Scientist: The binder covers a patch of strands and lysine-rich loops on a YdhG-like domain-containing protein from the Parcubacteria group.

The target sequence is MIKTDIHLDELTEKSELLKRLHEVVLSAHPKIEHRLFPIYIVYSLGEQTVALIYYKGKLVKEGGLYIGLHLNEPPKNKKFVSAADIKYLGITHGAHVKNVGQLTPQALDTIRAIGRI

The starting minibinder, 66 residues long, is NYEEPYEEFGDLFFDLEQAMYGGDTREAISVYRKMLGLVARYGKYDSRFVNSMEIARQMFEAYMNQ

Modelled complex:
Amino acid sequence: MIKTDIHLDELTEKSELLKRLHEVVLSAHPKIEHRLFPIYIVYSLGEQTVALIYYKGKLVKEGGLYIGLHLNEPPKNKKFVSAADIKYLGITHGAHVKNVGQLTPQALDTIRAIGRI
Amino acid sequence: NYEEPYEEFGDLFFDLEQAMYGGDTREAISVYRKMLGLVARYGKYDSRFVNSMEIARQMFEAYMNQ
């Protein structure tokens, strides 16, 4: 792993939304691993990228976070739309998330669907 | 503090990855050079530039060598 001055504990202490999303993604499958990058967190199940959370950079310049997901089926929650904009291999859908209130049960179920291989 | 230049670095990091994923090598090189410029100017004052640039370097070199 490449060293940075950026630490996940510090990011999650400053952002309840990020902490909540991070926990929800990890809850989708016990073998999900994560890795911190300068502008996002990548989540993998084996060699498959299953999620990204952007916390910095152009995609989230107006605030909040962007969560991208690897979904094998179209999501029922219409907040999650095609993620063509981010051009990240394996990521099919995503949503901008401005606050914890937007993490409805339907949204959480959609996020947890990344755990279905 | 150097938050504004580091925000610019984050914007460029996004642009770099999008260019590489899109196969736009000319744009990837252009963005990478801009990132090097920020590291040259700010790297000795704020280690986040150097540390984040090491990640960018590894990704860019992998892209250029495929």

Colleague: Its first and third helices face that patch. All structures and binding effects here are computed, not measured.

Scientist: The first round brings Y6K and D11P to the binder's first helix. Y6 touches target K56, while D11 hydrogen-bonds to target K58's backbone and salt-bridges to K61. Would they disrupt binding?

Colleague: Yes, severely, in the prediction, and no reliable pose emerges. Lysine may repel K56, and proline probably strains the helix.

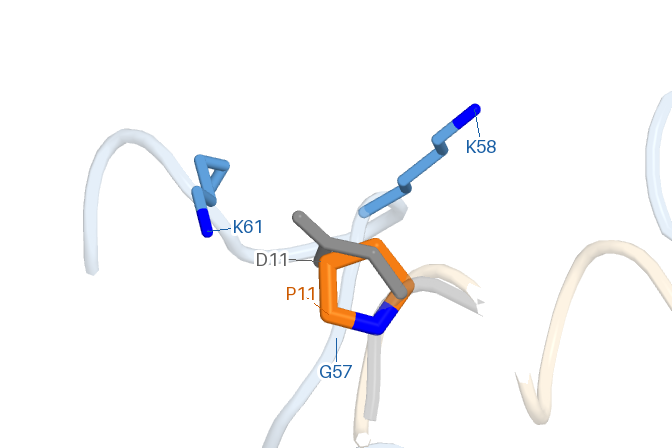
D11P overlaid on the parent pose near K58 and K61, with old side chains gray, new ones orange and target residues blue. Each close-up shows one of several predicted models, with close polar atoms joined by dashes; the text counts only contacts that most of the models share.

Scientist: Next come Y6E and Q18T, where Q18 hydrogen-bonds to target I86's backbone. True or false: they would favor binding.

Colleague: False; predicted binding is far worse, with placement uncertain. Threonine may be too short for that bond.

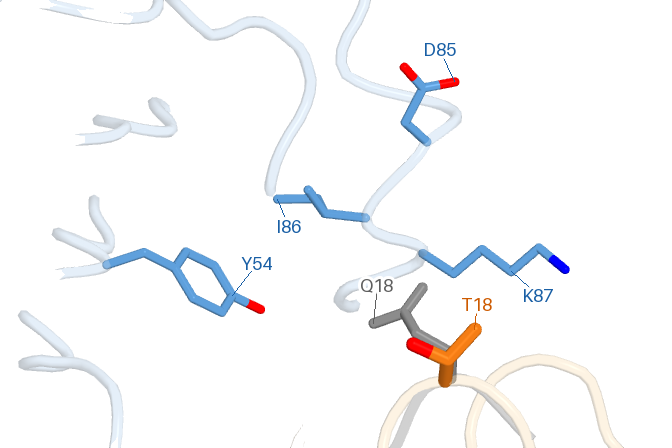
Q18T overlaid on the parent pose near I86 and K87.

Scientist: E17 hydrogen-bonds to target Y40, and third-helix S47 to target D5. Would you keep E17A with S47H, or drop it?

Colleague: Drop it; modelled binding suffers badly, and the docking is doubtful. Alanine cannot bond to Y40's hydroxyl, which may contribute.

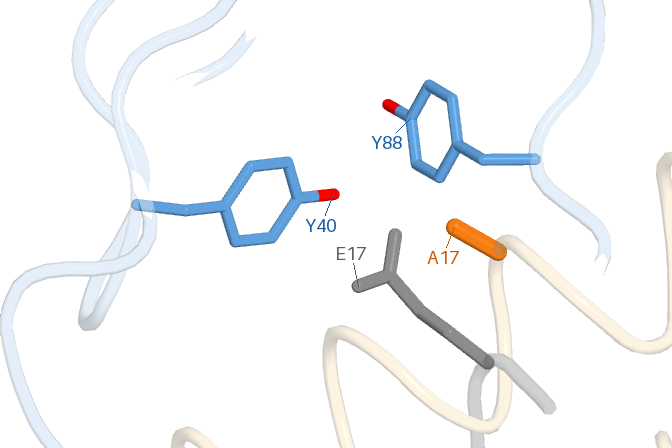
E17A near Y40 and Y88.

Scientist: Is binding lower or higher after Q18D and Y21E? Y21 rests against target K87 and Y88.

Colleague: Much lower, by prediction, without a trustworthy pose. The added acids might sit poorly near target D85.

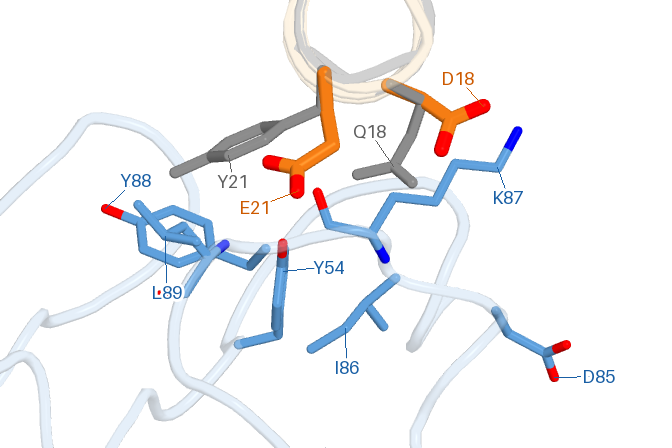
Q18D and Y21E overlaid on the parent pose near D85, K87 and Y88.

Scientist: F13 touches target P38 and I39, and D15 salt-bridges to target K58. What are F13Y and D15G likely to do?

Colleague: Likely diminish binding greatly; the model finds no convincing arrangement. Tyrosine brings a hydroxyl to a nonpolar spot, while glycine removes a charge and may loosen the helix.

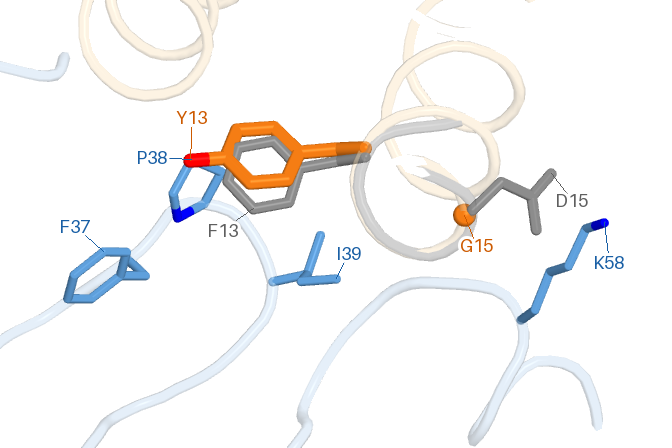
F13Y and D15G overlaid on the parent pose near P38, I39 and K58.

Scientist: Would E17D and N51D disrupt binding? E17 bonds to Y40, and third-helix N51 touches target K3 and T4.

Colleague: No, they enhance predicted binding, and this becomes the parent sequence. D17 keeps the Y40 bond, while D51 has no lasting contact. The shorter acid may hold Y40 with less flexibility, but neither replacement is tested alone.

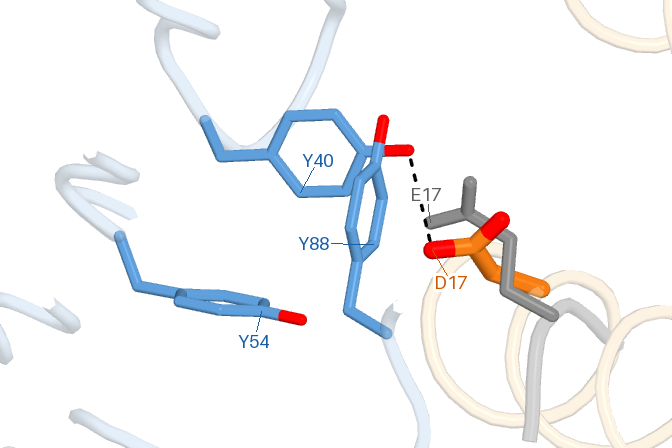
E17D near Y40, Y54 and Y88.

Scientist: Now D11E, D51E and I55T. D11 engages K58 and K61, D51 is free, and I55 touches target I2, F37 and P38. True or false: these would favor binding.

Colleague: False; they are expected to disfavor it strongly. The binder shifts, E11 keeps the K58 backbone bond without the K61 bridge, and T55 bonds to target R35. Binder F13 and F14 leave target I39, possibly a costly loss of nonpolar contact.

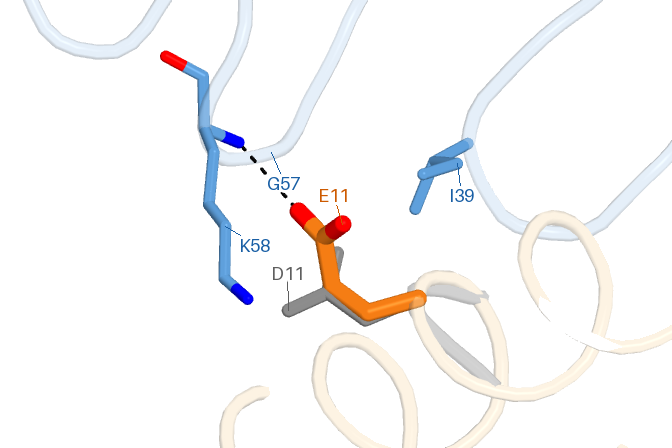
D11E near I39, G57 and K58, with the old binder overlaid on the new pose.

Scientist: Keep or drop Y6D, F14H and Q18H? Y6 touches K56, F14 nestles among target I39, Y54, K58 and L59, and Q18 now bonds to K87's backbone.

Colleague: Drop them; computed binding falls steeply, and the pose is unresolved. Polar histidine probably suits F14's largely hydrophobic pocket poorly.

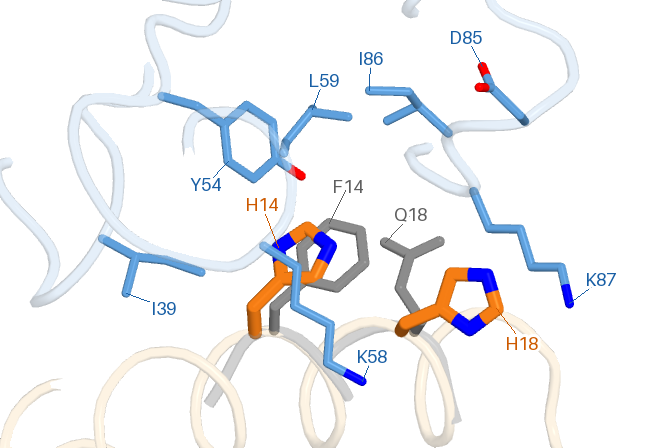
F14H and Q18H overlaid on the parent pose near I39, Y54, L59 and K87.

Scientist: Lower or higher after D11A, Y21K and S47V? D11 holds K58 and K61, Y21 now also bonds to target L89's backbone, and S47 has no stable partner.

Colleague: Far lower, the model predicts, with no dependable placement. Alanine cannot bridge to K61, and lysine may repel K87.

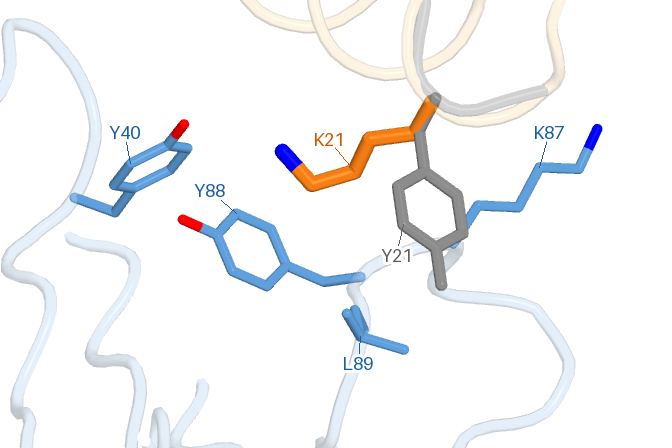
Y21K overlaid on the parent pose near K87, Y88 and L89.

Scientist: What are D15Q and Y21W likely to do, given D15's bridge to K58 and Y21's hold on K87 through L89?

Colleague: Likely diminish modelled binding sharply. The binder moves, Q15 loses K58, and W21 touches only L89. The lost charge or the bulkier ring could be responsible.

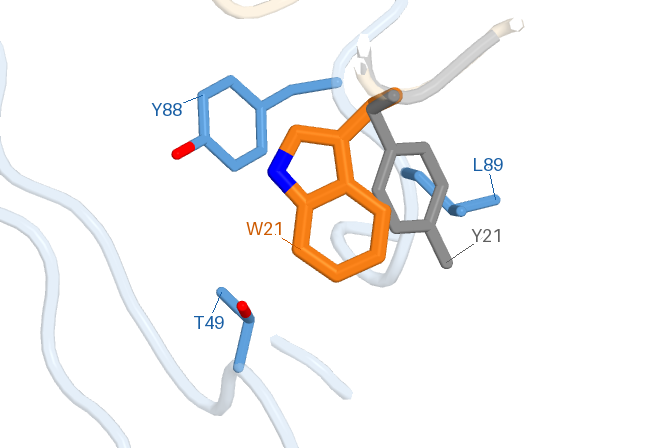
Y21W near Y88 and L89, with the old binder overlaid on the new pose.

Scientist: Binder E7 salt-bridges to K56, and G10 only grazes I39, K56 and G57. Would E7D and G10A disrupt binding?

Colleague: No, predicted binding improves, so both enter the parent sequence. D7 retains the bridge, and A10 rests against K56. Alanine plausibly fills a small gap and steadies the helix, though either replacement could account for the gain.

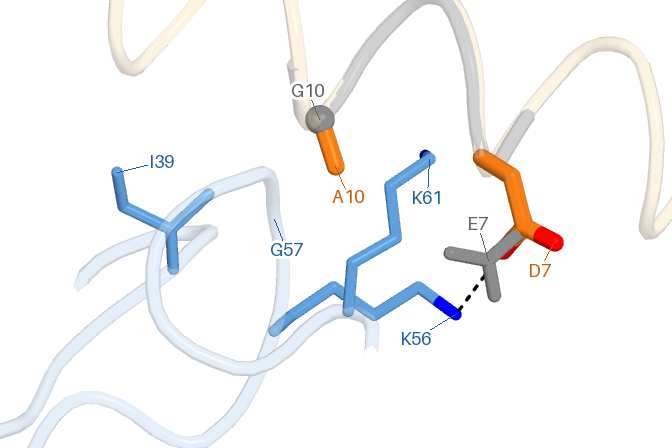
E7D and G10A near I39, K56 and G57.

Scientist: Take Y21Q, S47K and M59K. Y21 lies along K87 through L89, S47 is free, and third-helix M59 touches F37. True or false: they would favor binding.

Colleague: True, by prediction, and all three are carried forward. Q21 touches K87 and Y88 and bonds to L89's backbone, binder K59 bonds to target Y40, and K47 stays free. Those hydrogen bonds may explain the gain.

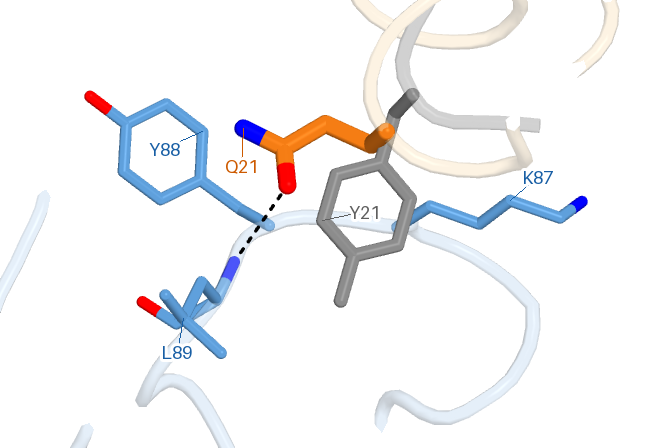
Y21Q near K87, Y88 and L89.

Scientist: Keep or drop D11G with F14H? D11 still holds K58 and K61, and F14 occupies its pocket.

Colleague: Drop it; expected binding is far poorer, and the pose uncertain. A salt bridge and hydrophobic burial probably go together.

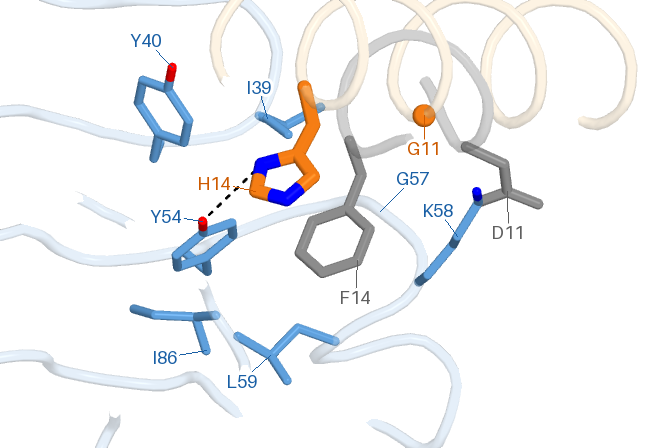
D11G and F14H near I39, Y54, K58 and L59.

Scientist: Lower or higher after A10L, D17E and Q21F? A10 touches K56, D17 bonds to Y40, and Q21 to L89's backbone.

Colleague: Much lower, as computed. L10 reaches I39 and E17 keeps Y40, but F21 lacks the L89 bond. The Y6 contact with K56 and the K59 bond to Y40 also disappear, perhaps through crowding by the larger side chains.

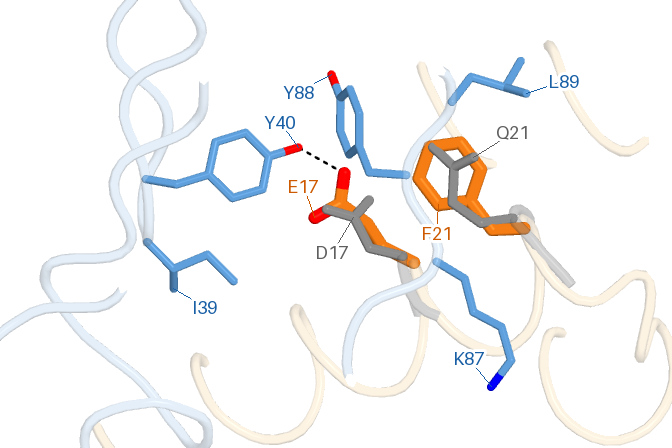
D17E and Q21F near Y40, K87, Y88 and L89.

Scientist: What about Y6E, F13V and D17L? The old residues meet K56, the P38 and I39 pair, and Y40, respectively.

Colleague: They likely diminish binding a great deal, with no credible modelled pose. Valine offers less nonpolar surface, and leucine cannot hydrogen-bond to Y40.

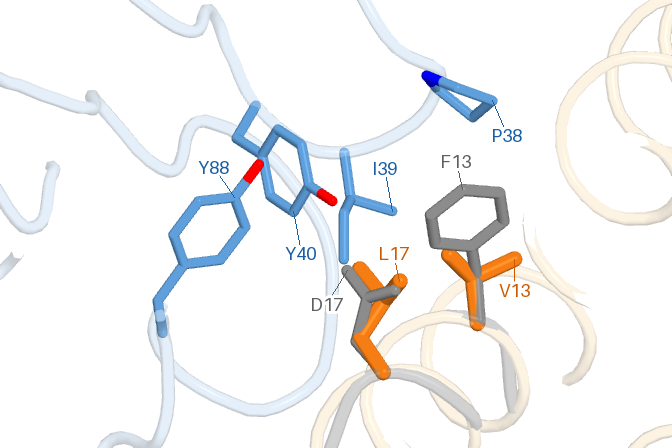
F13V and D17L overlaid on the parent pose near P38, I39 and Y40.

Scientist: Would Y6R and D11Y disrupt binding, with Y6 against K56 and D11 holding K58 and K61?

Colleague: Yes, heavily, in the prediction, and docking is unreliable. Acids and bases at position 6 both accompany losses, so the ring itself may matter, though it never changes alone.

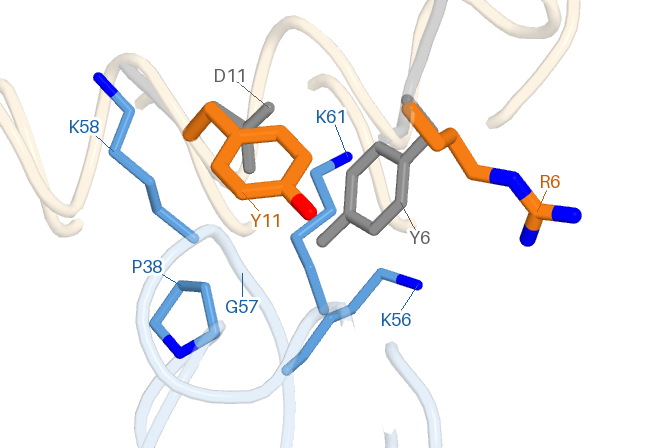
Y6R and D11Y overlaid on the parent pose near K56, K58 and K61.

Scientist: True or false: D11N and S52I would favor binding. D11 bridges to K61, and third-helix S52 touches P38.

Colleague: False; predicted binding is far weaker. N11 keeps the K58 backbone bond and I52 still touches P38, but the K61 bridge is gone. Together with D11E, this suggests that both aspartate's charge and its length matter, though other replacements accompany each.

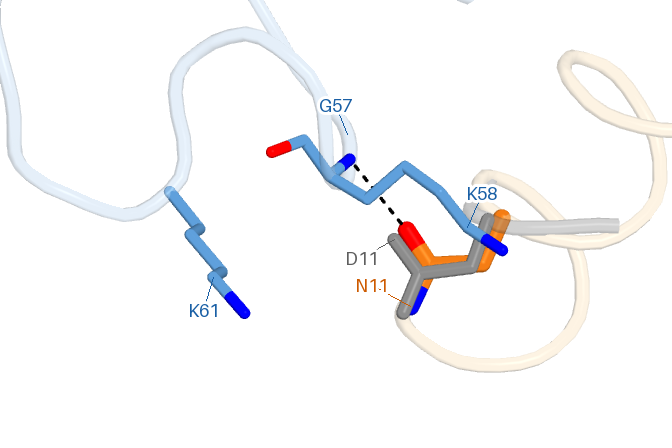
D11N near G57, K58 and K61.

Scientist: Which design comes out best overall?

Colleague: The one carrying E7D, G10A, E17D, Y21Q, S47K, N51D and M59K. Its interface is confidently modelled, and its predicted binding is far better than at the start.

Its sequence is NYEEPYDEFADLFFDLDQAMQGGDTREAISVYRKMLGLVARYGKYDKRFVDSMEIARQKFEAYMNQ

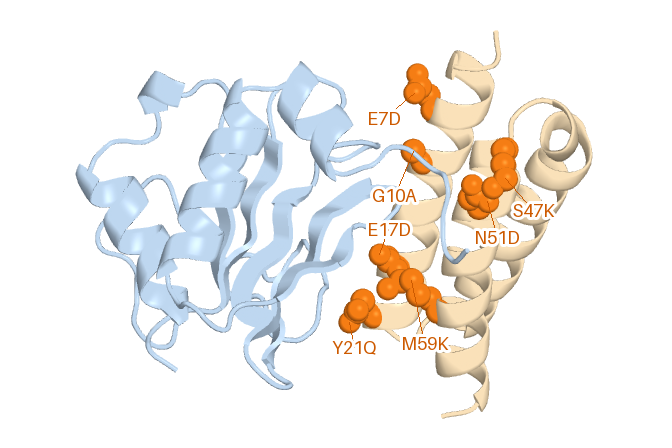
The final complex, with the target pale blue, the binder pale orange and side chains that differ from the start as orange spheres.

Scientist: So what does this target want from a binder?

Colleague: The predictions favor a first helix with a nonpolar center: F13 against target P38 and I39, and F14 among I39, Y54, K58 and L59. Around it, binder aspartates 7, 11 and 15 pair with target K56, K61 and K58, respectively, while Y6 and a small A10 flank K56. Binder D17 and K59 hydrogen-bond to target Y40, and glutamines 18 and 21 to the K87 and L89 backbones. From the third helix, S52 and I55 cover P38, with I55 also meeting F37.

The predictions argue against replacing Y6 or D11, removing the charge at 15, making the phenylalanines smaller or more polar, putting nonpolar residues at 17, or putting charges, tryptophan or phenylalanine at 21. Since replacements always come in groups, each single-position preference remains an inference.